Biochemist: The target is the phosphocarrier protein HPr from Gammaproteobacteria: MPEQNIEIINRLGLHARAAAKFSTTASQFSCKISVICHGKVVNGKSIMGLMMLAAARGTEIRIATEGADENEAMTALRELIENRFGEPE

The starting design is an 89-residue minibinder: NIDGDSPAVLVAKMREYAAKPGKKYSKIAARILRRLAELMAGKDADAVRNVVKGAEALANGEEDEKIEKASNKGLQKLLAKSSDSEIFQ

Modelled complex:
Amino acid sequence: MPEQNIEIINRLGLHARAAAKFSTTASQFSCKISVICHGKVVNGKSIMGLMMLAAARGTEIRIATEGADENEAMTALRELIENRFGEPE
Amino acid sequence: NIDGDSPAVLVAKMREYAAKPGKKYSKIAARILRRLAELMAGKDADAVRNVVKGAEALANGEEDEKIEKASNKGLQKLLAKSSDSEIFQ
């Protein structure tokens, strides 16, 4: 069960559109995906759950994946965040 | 005083309360998010209703896959009809 701490680096943080991209990417995988921030645990496939974390730029989130495609999911989500959810800043 | 706040003020408040530990602040952040969805109500009443249901379930600590999926669809519809920054900046 991989877990990684990843810093949010896009200017707007984990806002509604970023949460939607996270959820869409996470939903491509069958594994369980959990996101932990501010002492809260949310379903990584839930846009609403992700928005409730309200993770701003500079916030560290923890991603946990568990299942057959857990490593692929972790790689995809890490790359999405590091690419600023496809945002220019 | 959520009912009178502008979307920008509501987002700032959501981030403030979501950063605080405890279930109480998660519920407040969810209510603020619900109000943001309601301010968009003139676009798609079914989508807003599903978002509201998702926010209420999350604030109550309820896990329901059907509600989560419906709220994802609702949020995707609202995001598709709005500018990048308009809803939840």

How does it sit?

Structural biologist: The binder's second, third and fourth helices cover a hydrophobic patch formed by HPr's Ile47, Met48, Met51 and Met52. Binder Asn72 hydrogen-bonds to the target backbone, and binder Asp84 forms a salt bridge with HPr's Arg17. All structures and binding changes here are computational predictions, not laboratory measurements.

Biochemist: What does R15E+L33I do?

Structural biologist: This mutant is a comparable predicted binder, so the starting design remains the current lead. Binder position 15, in the first helix, loses its hydrogen bond to HPr's Leu12 backbone. In the second helix, isoleucine rests against HPr's Met48 and Met52 as leucine does.

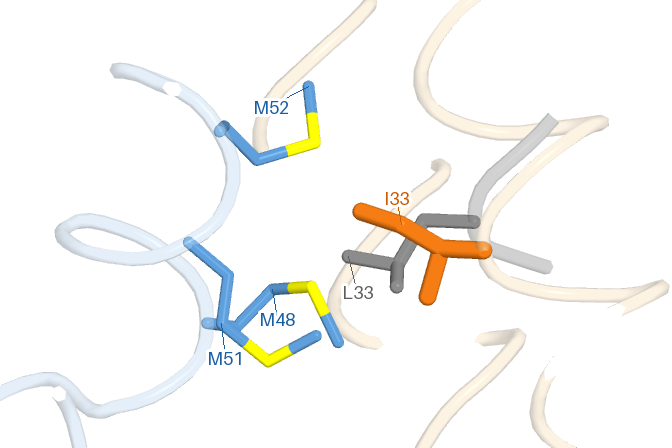
L33I beside HPr's Met48, Met51 and Met52, with the old side chain gray, the new orange and target residues blue. These views use one predicted model apiece and draw its polar contacts as dashes; some don't hold up in repeat predictions, and the text doesn't count them.

Biochemist: And I32V+S82V?

Structural biologist: It is a better predicted binder and becomes the current lead. The pose shifts, trading some contacts for new packing of binder Val32 and Ala29 against HPr's Met51. Binder loop position 82 keeps its backbone hydrogen bond to HPr's Arg17. Covering the methionine may help, but neither replacement is isolated.

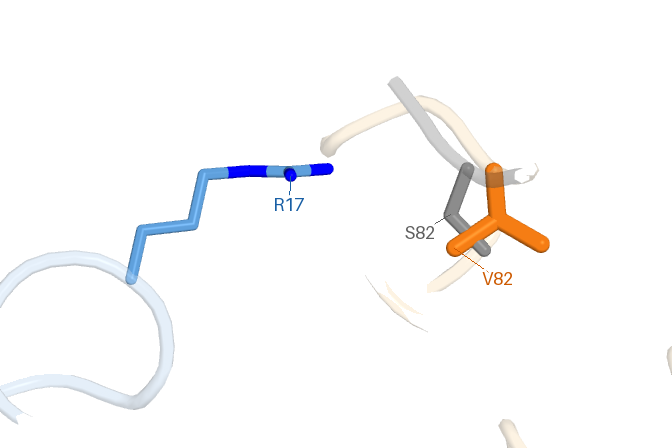
S82V beside HPr's Arg17.

Biochemist: What about D84T, in the fifth helix?

Structural biologist: That gives a poorer predicted binder. Neutral threonine only grazes HPr's Arg17, so the lost salt bridge is the likely cost.

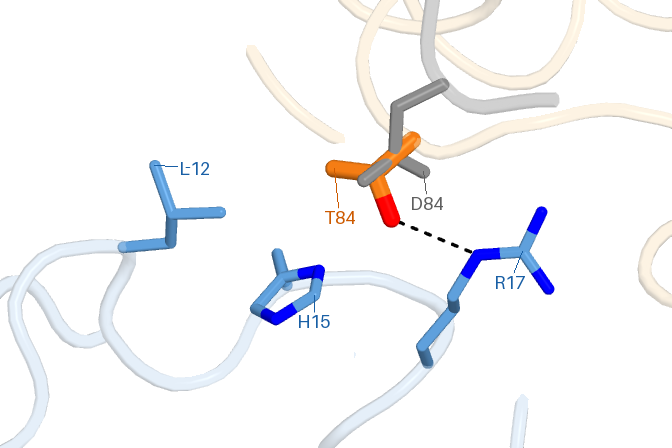
D84T with HPr's Leu12, His15 and Arg17.

Biochemist: And K24Q+D84P?

Structural biologist: This is a much poorer predicted binder. The salt bridge goes again, binder position 24 loses its faint contact with HPr's Met52, and the shifted pose gives up packing against HPr's Met51. Proline may also disturb the fifth helix.

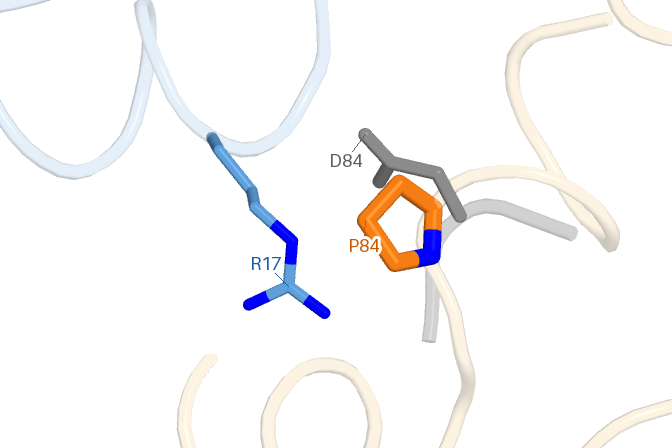
D84P beside HPr's Arg17.

Biochemist: How does V32E+V82Q fare?

Structural biologist: It is a poorer predicted binder. Binder Gln82 retains the backbone bond, but the pose moves and binder positions 29 and 32 leave HPr's Met51. A charged glutamate probably suits that greasy surface badly.

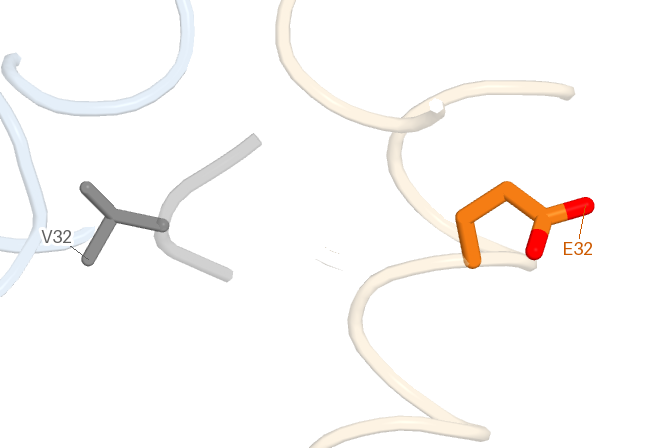
V32E, with the old binder laid onto the new pose.

Biochemist: What about N72I+L75Y, in the fourth helix?

Structural biologist: The result is a far poorer predicted binder, with no reliable placement on HPr. In the current lead, Asn72 bonds to the backbone of HPr's Lys45 and Ile47, while binder Leu75 lies against HPr's Ile47 and Met48. An isoleucine side chain cannot make those bonds, and tyrosine may be too bulky; either could be responsible.

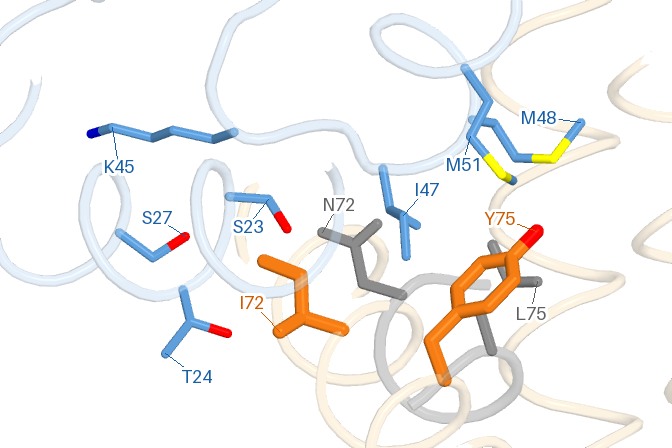
N72I+L75Y with target residues including Lys45, Ile47, Met48 and Met51.

Biochemist: And A29L, in the second helix?

Structural biologist: Leucine makes a poorer predicted binder. It keeps alanine's contact with HPr's Met52, but both it and binder Val32 lose HPr's Met51. Although contacts appear elsewhere, the extra bulk seems to disrupt the local fit.

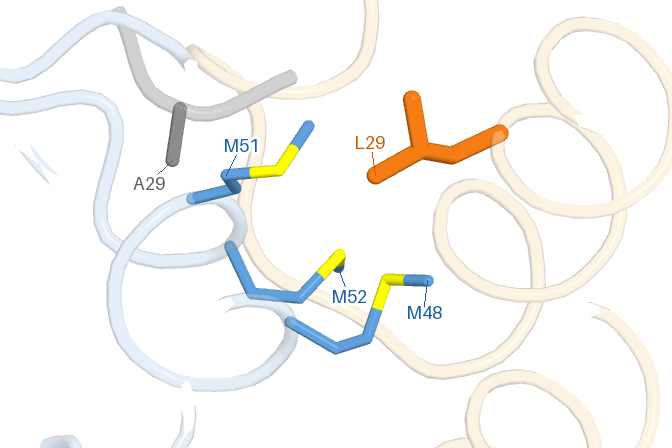
A29L near HPr's Met48, Met51 and Met52, with the old binder laid onto the new pose.

Biochemist: What happens with L79Y?

Structural biologist: It is a much poorer predicted binder. The binder's Leu79, in the fourth helix, nestles against HPr's Ala16 while its backbone bonds to HPr's Arg17. The ring may not fit there, though the mutant has no trustworthy pose to inspect.

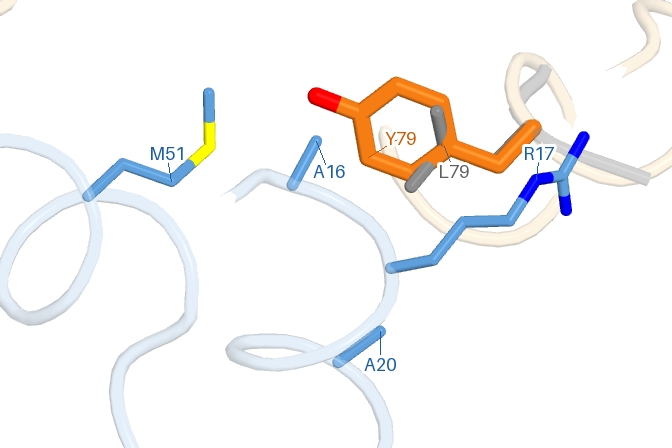
L79Y with HPr's Ala16, Arg17, Ala20 and Met51.

Biochemist: And L79E?

Structural biologist: Also a much poorer predicted binder, again without a dependable pose, despite the positive charge of HPr's Arg17 nearby. Together, these mutants suggest the site needs a nonpolar side chain of about leucine's size.

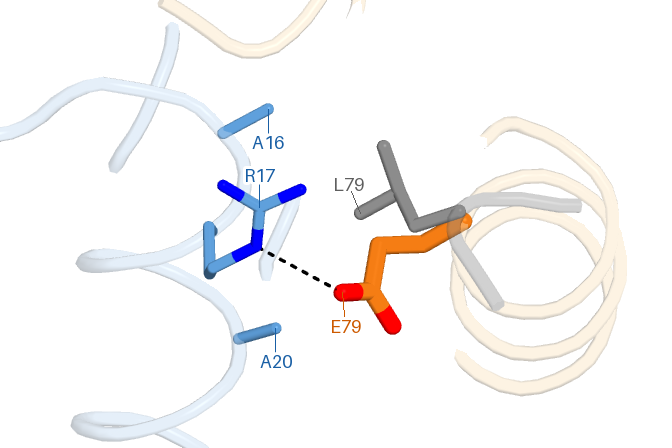
L79E with HPr's Ala16, Arg17 and Ala20.

Biochemist: How about L33S+E68Q?

Structural biologist: The pair yields a poorer predicted binder. Binder Gln68, in the fourth helix, preserves glutamate's contacts with HPr's Asn43 and Ser46. Binder Ser33 still meets HPr's Met48 but loses its Met51, as do binder positions 29 and 32 in the shifted pose. That makes the small, polar serine the likelier cause.

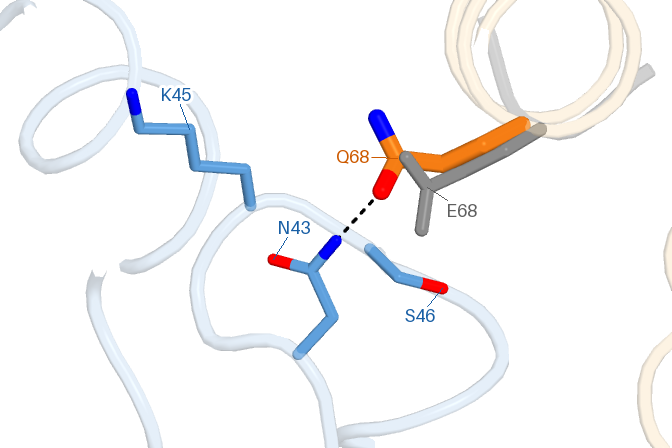
E68Q with HPr's Asn43, Lys45 and Ser46.

Biochemist: What does A29G do?

Structural biologist: It is a better predicted binder and takes over as the current lead. Glycine has less contact than alanine with HPr's Met51 and Met52, but binder Lys24 gains a backbone hydrogen bond to HPr's Lys40, and binder Leu79 settles against HPr's Arg17. Given leucine's result here, less bulk may let the surroundings seat better.

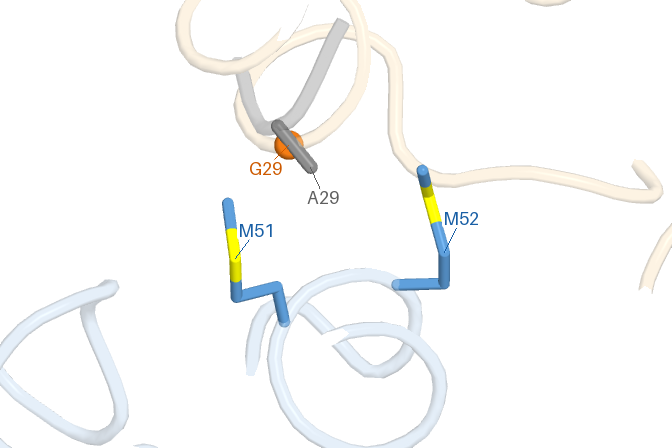
A29G beside HPr's Met51 and Met52.

Biochemist: And E16V+P21L, in the first helix?

Structural biologist: This mutant is a far better predicted binder, and both replacements carry forward. Binder Leu21 reaches HPr's Met52, where proline has no lasting contact, and binder Leu75 adds HPr's Met51. Binder position 16 stays off the target either way. Added hydrophobic cover is a plausible reason, but removing proline or the charge could also matter.

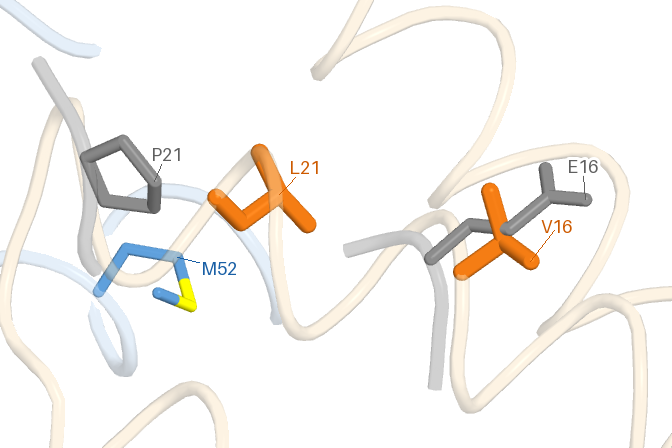
E16V+P21L and HPr's Met52, with the old binder laid onto the new pose.

Biochemist: What about L21Y+L33M?

Structural biologist: That is a far poorer predicted binder. Binder Tyr21 keeps the packing and adds hydrogen bonds to the backbone of HPr's Met48 and Met52. However, binder Met33 retains only HPr's Met48, losing its Met51 and Met52, and binder Lys24 and Ser26 lose their backbone bonds to the target. The new bonds apparently cannot compensate.

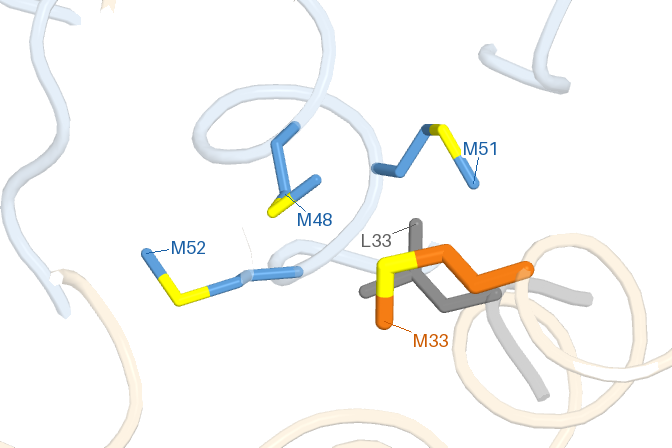
L33M beside HPr's Met48, Met51 and Met52.

Biochemist: How does E68N+Q76S compare?

Structural biologist: It is a similar predicted binder, so the current lead stays. Binder Asn68 trades the hydrogen bond with HPr's Asn43 for bonds to HPr's Ser46 and Lys45 backbone. Binder Ser76 loses glutamine's bond to HPr's Thr24 and only brushes HPr's Ile47. These fourth-helix positions seem adaptable.

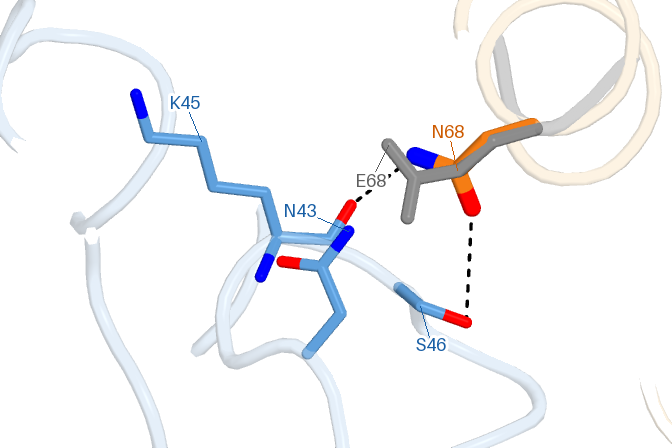
E68N with HPr's Asn43, Lys45 and Ser46.

Biochemist: And K24V?

Structural biologist: Neither a better nor a poorer predicted binder, and it is not kept. The bond to HPr's Lys40 uses the binder's backbone, which valine also supplies. Binder Leu21 loses HPr's Met52 while binder Leu79 gains packing against HPr's Arg17, so that methionine contact may be dispensable.

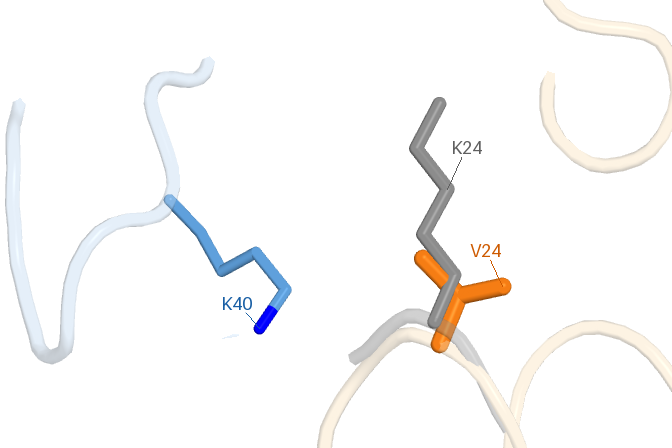
K24V beside HPr's Lys40.

Biochemist: What about A37V+Q76V?

Structural biologist: It is about as good a predicted binder as the current lead, which stands. Binder position 37, in the second helix, has no stable target contact before or after. Binder Val76 gives up the bond to HPr's Thr24 and most contact with HPr's Ile47, again suggesting that glutamine contributes little.

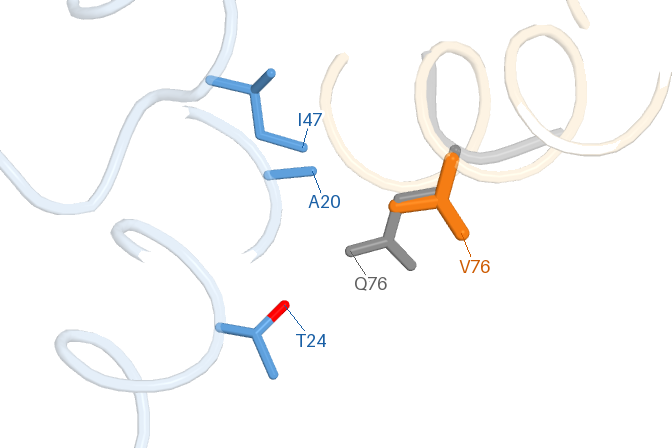
Q76V with HPr's Ala20, Thr24 and Ile47.

Biochemist: And A18I+Y25F?

Structural biologist: This one is a poorer predicted binder. Binder position 18 stays clear of the target, and the loop's Phe25 lies against HPr's Lys40 and Met52 just as tyrosine does. The contacts do not explain the decline.

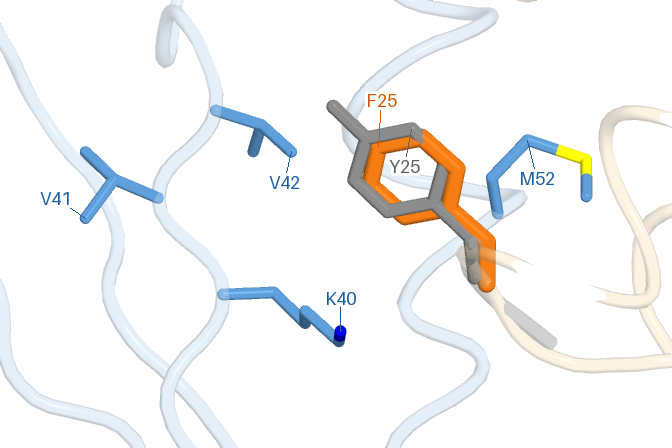
Y25F with HPr's Lys40, Val41, Val42 and Met52.

Biochemist: What does S83T do?

Structural biologist: It gives an essentially equivalent predicted binder and is not adopted. Either small hydroxyl side chain in this binder loop merely skims HPr's Arg17.

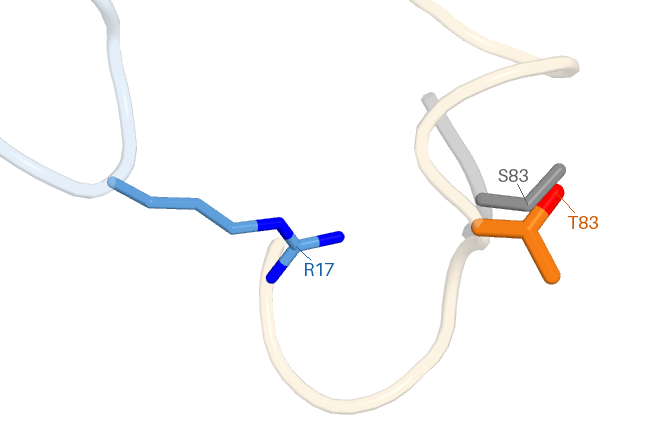
S83T beside HPr's Arg17.

Biochemist: Which design comes out best?

Structural biologist: The one carrying E16V+P21L+A29G+I32V+S82V, a far better predicted binder than the start, with a confidently modelled interface: NIDGDSPAVLVAKMRVYAAKLGKKYSKIGARVLRRLAELMAGKDADAVRNVVKGAEALANGEEDEKIEKASNKGLQKLLAKVSDSEIFQ

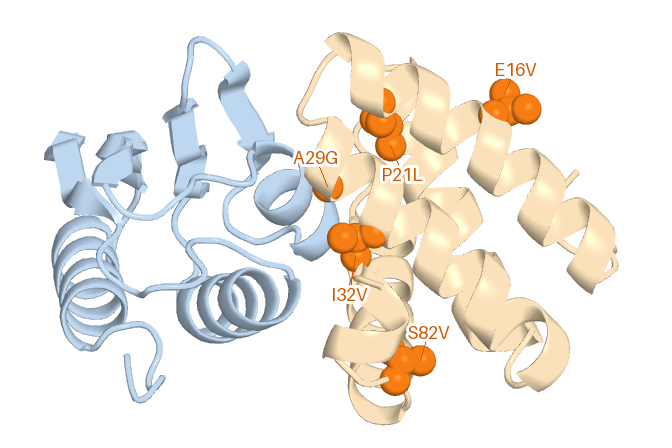
The final complex, with HPr pale blue, the binder pale orange and side chains that differ from the start as orange spheres.

Biochemist: So what does HPr want from a binder?

Structural biologist: The predictions favor close hydrophobic cover of HPr's Ile47, Met48, Met51 and Met52, supplied here by binder Leu21, Tyr25, Val32, Leu33, Ala55, Leu58 and Leu75, with tiny glycine at binder position 29. Around that patch, they favor binder Leu79 against HPr's Ala16, Asn72 bonding to the target backbone, and the binder's acidic Asp84 opposite HPr's Arg17. Binder positions 24, 26 and 82 add backbone hydrogen bonds, while 24, 68, 76 and 83 tolerate some variation.

On the binder, they argue against bulk at 29, tyrosine or glutamate at 79, and losing the charge at 84. Less certainly, since the replacements come in pairs, they disfavor charge at 32, serine or methionine at 33, tyrosine at 21 or 75, and isoleucine at 72.